The target is a bacterial TetR family transcriptional regulator.

Target sequence: MTNKLTHDEAEARRQKILAAARWCFLNFGFSKTSLDDIGKRAGISRTLLYRTFKDKENIFTAVFADWLISRHPAAKKAALGAGSPGERLLEVCKLMVIEPWADMVGAPMAGEFFDVCARLDPQIEARHRSVATECVARILGGDEAAAEVFVLGLDGLLSDEPTTVVLEQRVQLLAARFAPPNKRK

Starting minibinder sequence: MRSEIRRIIRRAIRLLIRLLRDGRVSPEIEREVQDLRAAFPDDEDSPKARKIIKLLLALISIIRSRS

A model of the two together, with the target as the first chain:
């Protein structure tokens, strides 16, 4: 009981810190952000910030992990949903790729944000990719090889840092090759 | 160096989009993919380019197997 209340309070504080840090990293850049910048924006004392997170790198990986992991339940639900395979593919892509991209694209330091994540903890992206692959495989009737190529496709279509609108168009083209709209009637 | 890799990525993306729109592997697409592979330096500092070329090859394989 006491631990449950402490857990909820710690989680609320954690989310305040993560939101402030995300803003700083996307707008100031990881390199130029200090822990003091994060604490000031979060309204959290330096002491409390250090009790919650070891350093800036620890905060950064937590921001990135929390941001991506929060999408996994909805994506899994969409994969099991009632729509056609194409509709389910597009919804999974929206939740797992397009929306996260839209949250970050256009921010002054978005490029650095992704580069820093790849350097500090490539396991975050690997876990996100694994969940996406599971969702796609389920939609494609268990074809794991096709799902792996589909997810590789999603990563590749981001290689030139497209706008959200361009990314959406590309994802529609990709999905059409794996789940054609004119399937079994 | 860096500008050359960026050009390779742009070419690869254009080819990828054409492949996805066409839904088939034309001799032209096949040749352009081979040209991209030949032009790509064996450089460990270009993971984005390596990834997109790997994707092109995998998609060509899938499209051919389903034709």
């Amino acid at each position: 009981m006491t631990n449950k209340l402490t857990h909820d309070e710690a989680e609320a504080r954690r989310q305040k810190i993560l939101a402030a840090a995300r803003w700083c990293f996307l707008n100031f850049g990881f390199s130029k952000t200090s822990l003091d910048d994060i604490g000031k924006r979060a309204g959290i004392s330096r002491t409390l910030l250090y009790r919650t997170f070891k350093d800036k790198e620890n905060i950064f990986t937590a921001v990135f992990a929390d941001w991506l992991i929060s999408r996994h339940p909805a994506a899994k639900k969409a994969a099991l949903g009632a729509g056609s395979p194409g509709e389910r593919l597009l919804e999974v892509c929206k939740l797992m790729v397009i929306e996260p991209w839209a949250d970050m694209v256009g921010a002054p330091m978005a490029g650095e944000f992704f580069d820093v994540c790849a350097r500090l903890d490539p396991q975050i992206e690997a876990r996100h990719r694994s969940v996406a692959t599971e969702c796609v495989a389920r939609i494609l009737g268990g074809d794991e090889a096709a799902a792996e190529v589909f997810v590789l496709g999603l990563d590749g279509l981001l290689s030139d840092e497209p706008t959200t609108v361009v990314l959406e168009q590309r994802v529609q083209l990709l999905a059409a090759r794996f789940a054609p709209p004119n399937k079994r009637k | 160096m860096r500008s050359e890799i960026r050009r390779i990525i742009r070419r690869a993306i254009r080819l990828l989009i054409r492949l996805l729109r066409d839904g088939r592997v034309s001799p032209e697409i096949e040749r352009e993919v081979q040209d991209l592979r030949a032009a790509f330096p064996d450089d460990e500092d270009s993971p984005k380019a390596r990834k997109i070329i790997k994707l092109l090859l995998a998609l060509i394989s899938i499209i051919r197997s389903r034709s």

All structures and binding effects here are computed estimates that only experiments could confirm.

The first variant makes the edit L16K in the starting design, which serves as the reference until a variant outperforms it. The binder's Leu16, in helix 1, rests against the target's Leu157. The predicted effect on affinity is a large decline from the reference. No reliable bound arrangement emerges, probably because a charged lysine is costly to bury against a leucine. The edit is dropped.

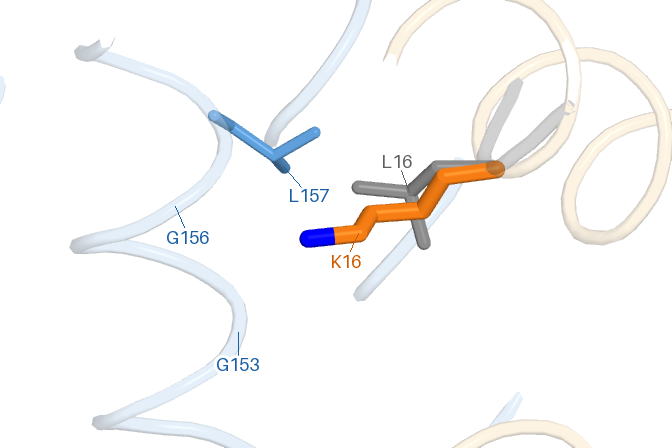
L16K near the target's Gly153, Gly156 and Leu157, with the old side chain in gray, the new one in orange and target residues in blue. In every panel, a dashed line is a polar contact in that particular model; the text counts only contacts that most of the models share.

One turn earlier in helix 1, I13L replaces an isoleucine that touches the target's Ser159 and Asp160. Introduce it and you get no real shift in predicted binding. Leucine keeps the contact with Asp160 and loses Ser159, which suggests that the exact branching matters little here. The reference keeps Ile13.

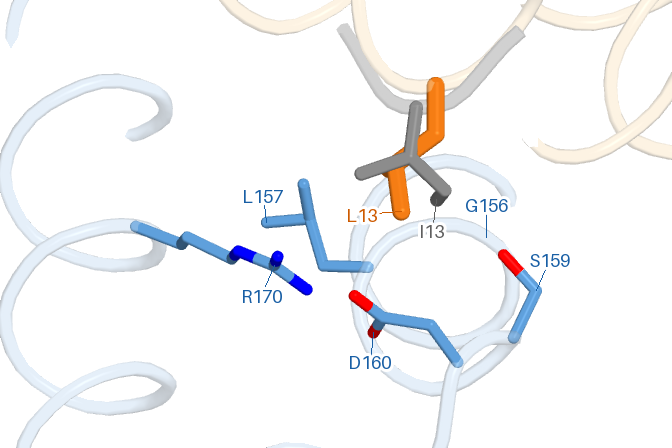
I13L beside the target's Ser159 and Asp160.

In helix 3, the binder's Ile62 sits against the target's Val149 and Phe178. Under I62K, the interface is expected to become weaker. Lysine still reaches Phe178 but leaves Val149, and the salt bridge from the binder's Arg66 to the target's Asp143 disappears. A flexible, charged side chain is likely a poor cover for this nonpolar patch, and the edit is discarded.

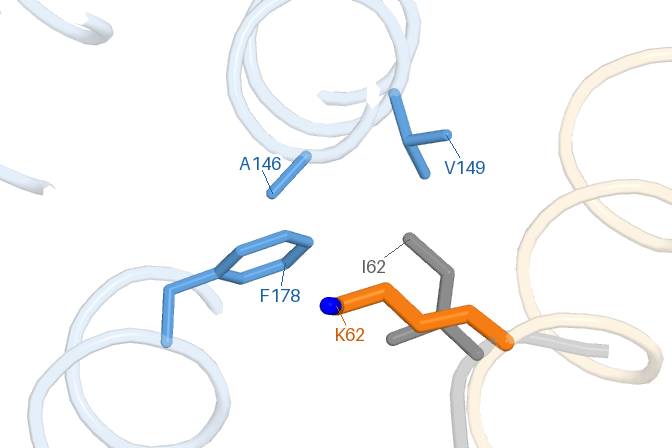
I62K with the target's Ala146, Val149 and Phe178.

K54P puts proline in helix 3, where the binder's Lys54 leans on the target's Leu152. Predicted affinity shows no real departure from the reference. Proline makes no lasting target contact, and the binder's Lys51 loses touch with the target's Asp155. These contacts seem dispensable, though they do not explain why a residue that usually disrupts helices is tolerated. Lys54 stays.

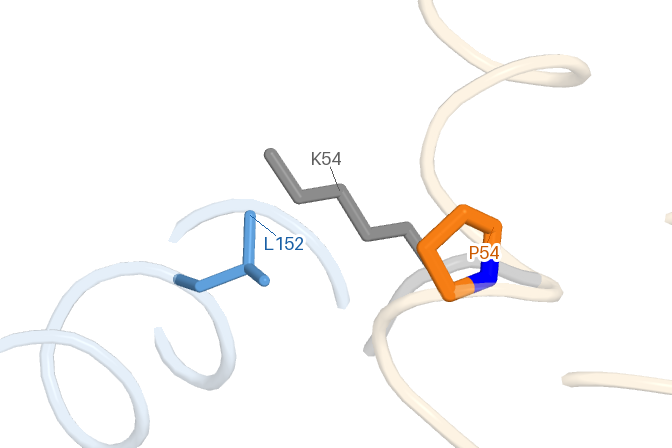
K54P opposite the target's Leu152.

I62Y returns to the binder's isoleucine that lies on the target's Val149 and Phe178. With tyrosine there, you get an improvement in predicted binding. The ring contacts the target's Phe178 and Ala146 in place of Val149, while the binder's Lys54 slips off the target's Leu152. A broad aromatic ring plausibly covers this nonpolar surface better than isoleucine or lysine can. This variant becomes the reference.

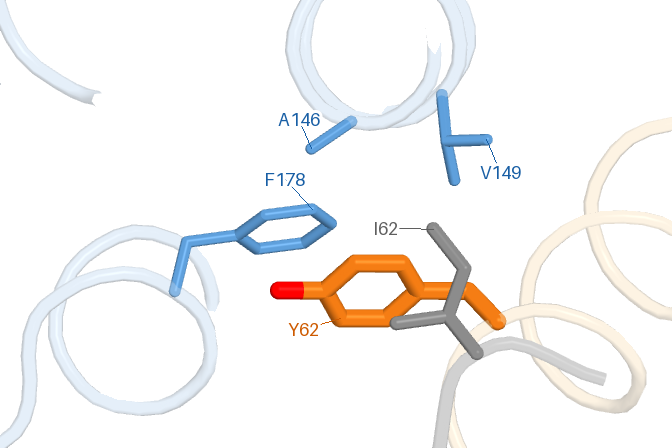
I62Y among the target's Ala146, Val149 and Phe178.

L16K+Y62K replaces both the binder's Leu16, which meets the target's Leu157, and its Tyr62, which meets the target's Ala146 and Phe178. Under this pair, the modelled interface becomes much weaker, and the binder has no dependable placement. Each lysine was unfavorable alone in the starting design, and L16K may be enough to account for the result. Neither is kept.

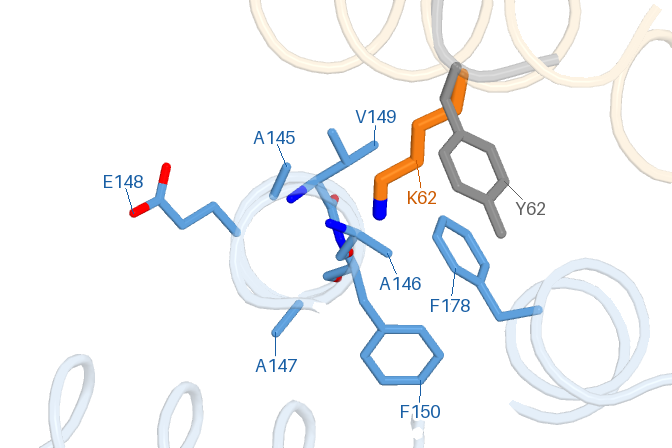
Y62K, with the variant overlaid on the earlier design's pose, near the target's Ala146, Val149 and Phe178.

I17L+P41A combines a helix 1 edit with a loop edit. The binder's Ile17 touches the target's Arg170 and Leu173 in the current reference, whereas Pro41 has no persistent contact. The affinity prediction is essentially level with the reference. Leu17 holds on to Arg170 but not Leu173, and Ala41 stays out of the interface. A conservative swap and a change off the binding face probably alter too little to matter, and both are set aside.

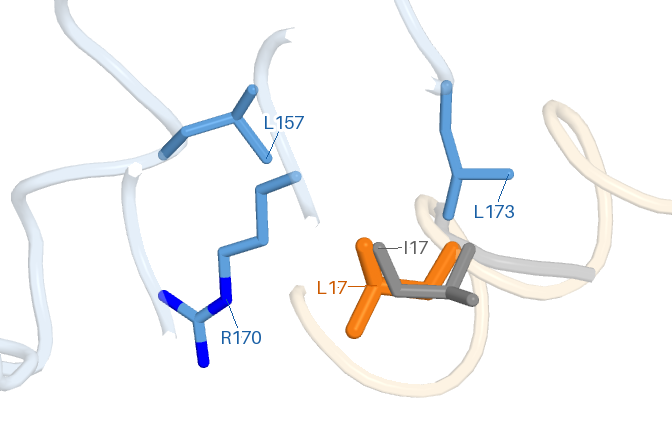
I17L with the target's Leu157, Arg170 and Leu173.

K51A+L55M changes neighboring turns of helix 3. The binder's Lys51 lies against the target's Asp155, and Leu55 covers the target's Leu152, Gly153 and Gly156. Introduce the pair and predicted binding hardly moves. Ala51 no longer engages the target, while Met55 has the same partners as leucine, so it seems a fair substitute. The reference is unchanged.

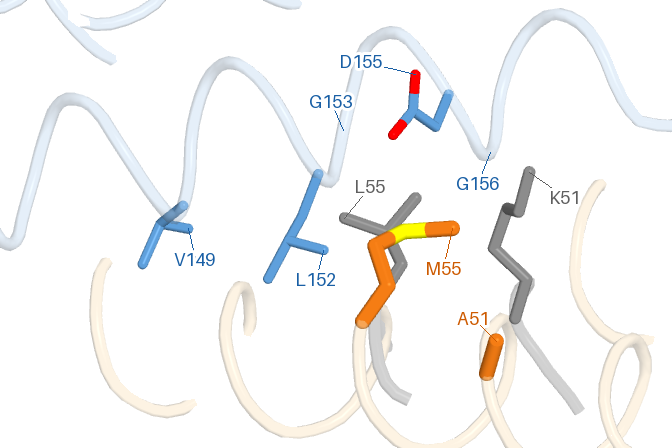
K51A+L55M facing the target's Leu152, Gly153, Asp155 and Gly156.

Next comes L55M alone, at the binder's leucine over the target's Leu152, Gly153 and Gly156. The interface is predicted to become neither stronger nor weaker. Methionine again preserves those contacts, and the binder's Lys51 now forms a salt bridge with the target's Asp155. That bridge brings no evident gain, perhaps because water competes for the charges. The edit is not carried forward.

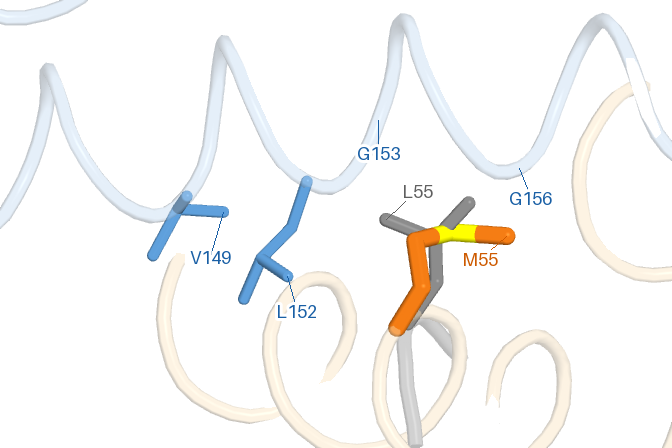
L55M against the target's Val149, Leu152, Gly153 and Gly156.

L55S+L59V shrinks two helix 3 side chains: Leu55, on the target's Leu152, Gly153 and Gly156, and Leu59, on the target's Phe178. Computed affinity shows an improvement over the reference. Ser55 hydrogen-bonds to the backbone of the target's Leu152, and Val59 only grazes the target's Val149 and Gly153. Elsewhere, the binder's Leu20, Ile52 and Lys54 gain contacts with the target's Leu157, Gly156 and Leu152, respectively.

Glycines leave a helix's backbone exposed, so smaller side chains may let the binder settle closer, with serine supplying a polar anchor. Neither edit is tested alone, so the credit belongs to the pair. Both join Tyr62 in the new reference.

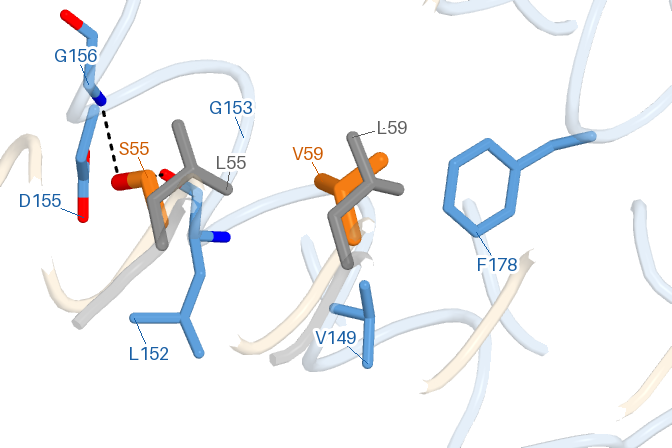
L55S+L59V with the target's Val149, Leu152, Gly153, Gly156 and Phe178.

K51A, now by itself, trims the binder's lysine that rests on the target's Asp155. Make this edit and you get no appreciable shift in predicted binding. Alanine loses the contact, while the binder's Ile52 picks up the target's Ser159 and Tyr62 picks up the target's Val149. As before, the lysine appears to contribute little, but the reference retains it.

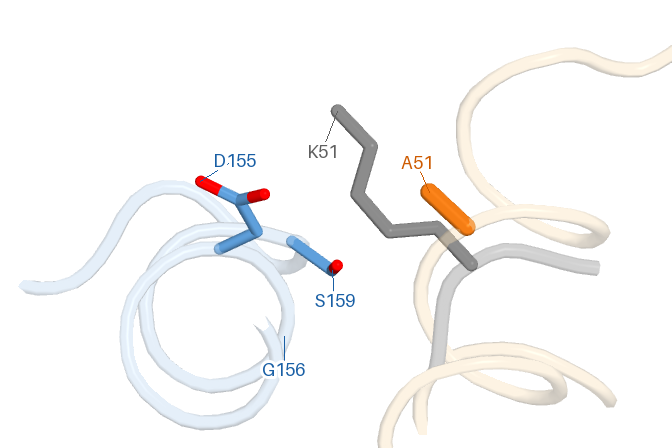
K51A near the target's Asp155, Gly156 and Ser159.

I17L is also tried alone, at a binder isoleucine that now touches only the target's Arg170. Under this edit, the modelled interface stays about as strong. Leu17 keeps Arg170 and adds the target's Leu157, but the binder's Leu20 gives up that same residue. One contact may simply replace the other, and Ile17 remains.

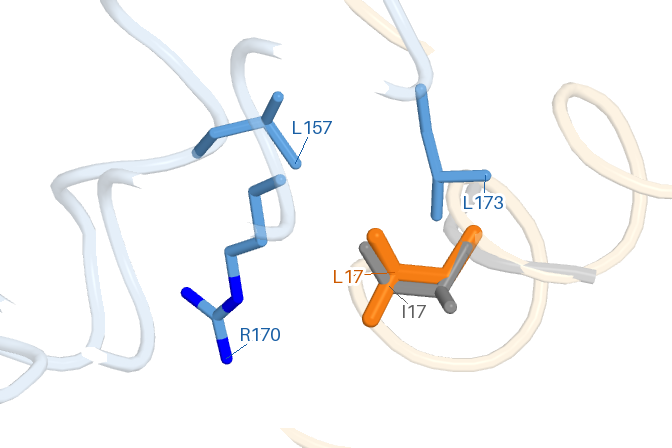
I17L beside the target's Leu157, Arg170 and Leu173.

I13V shortens the binder's isoleucine on the target's Ser159 and Asp160. Expected affinity does not depart noticeably from the reference. Valine keeps only Asp160, while the binder's Ile9, Leu16 and Ile52 gain contacts with the target's Asp160, Gly156 and Ser159, respectively. Together with I13L, this suggests that the position accepts several branched nonpolar residues. The edit is not adopted.

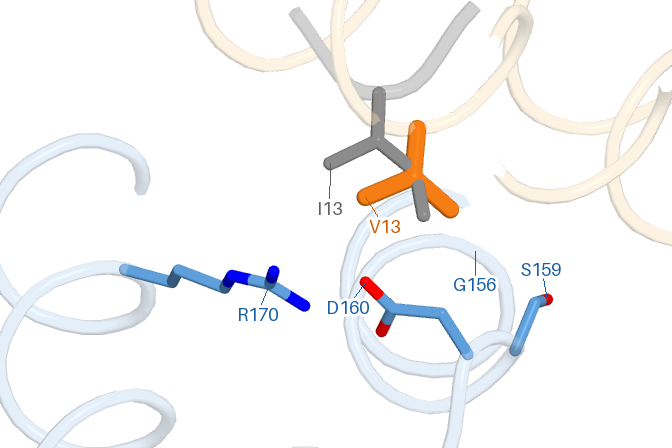
I13V next to the target's Ser159 and Asp160.

L20K+K48S edits both binding helices. The binder's Leu20 nestles among the target's Leu157, Leu173, Leu174 and Arg177, and its backbone hydrogen-bonds to that arginine. The binder's Lys48 forms a salt bridge with the target's Glu161. Introduce the pair and you get a steep decline in predicted binding, with no trustworthy bound structure. Placing a positive charge among leucines and beside an arginine is a likely cause, but the removal of Lys48 could also contribute, and the two cannot be separated. Both edits are rejected.

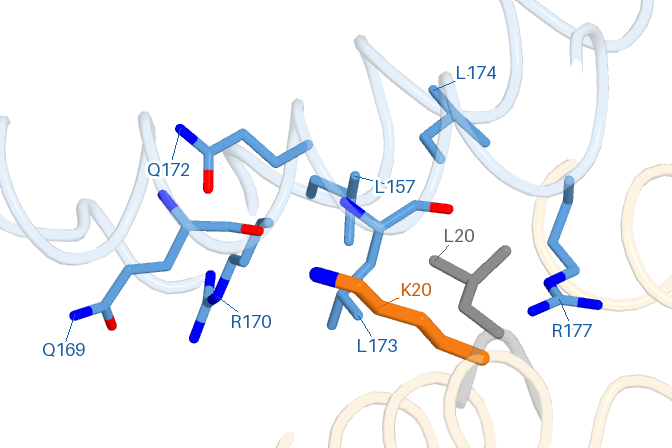
L20K, with the variant overlaid on the earlier design's pose, among the target's Leu157, Leu173, Leu174 and Arg177.

D42E lengthens an acidic residue in a binder loop that has no regular contact with the target. Under this edit, the predicted interface is neither stronger nor weaker. Glutamate also stays clear of the target and carries the same charge, which probably explains the result. Asp42 is retained.

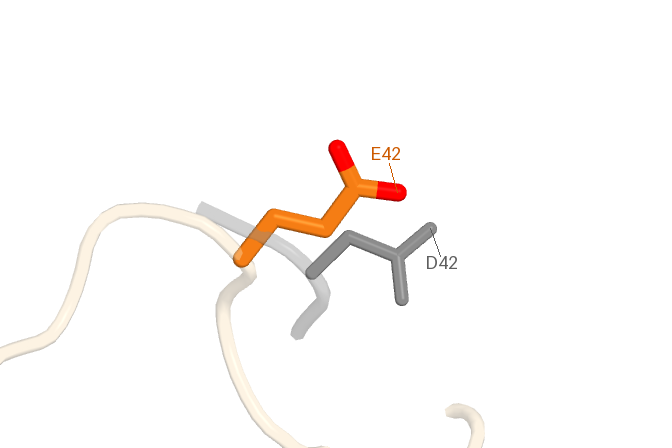
D42E, with no target residue close enough to be drawn.

The best design overall carries L55S+L59V+I62Y. It is predicted to bind far better than the starting design, and its interface is modelled with confidence.

Final minibinder sequence: MRSEIRRIIRRAIRLLIRLLRDGRVSPEIEREVQDLRAAFPDDEDSPKARKIIKSLLAVISYIRSRS

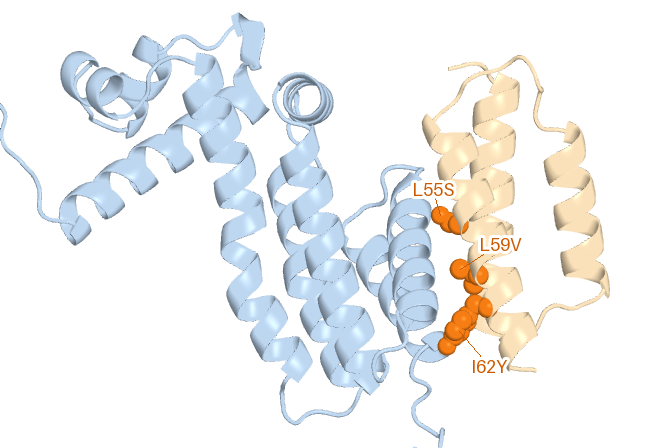
The final complex, with the target in pale blue, the binder in pale orange and the side chains that differ from the start as orange spheres.

For this target, the predictions favor nonpolar side chains on its hydrophobic patches and small ones along its glycine-bearing helix. In the binder's helix 1, they favor keeping Leu16 on the target's Leu157 and Leu20 in the cluster formed by the target's Leu157, Leu173, Leu174 and Arg177. In helix 3, they favor aromatic Tyr62 over the target's Ala146 and Phe178, and Ser55 paired with Val59, with the serine bonded to the backbone of the target's Leu152.

The binder's positions 13 and 17 tolerate similar aliphatic residues, while the edits at 51, 54 and the loop positions 41 and 42 make little predicted difference. The salt bridge from the binder's Lys48 to the target's Glu161 is prudent to keep, though its own worth is untested. The predictions argue against lysine at binder positions 16 and 62, and probably at 20, where it would bring a charge onto the target's nonpolar surface.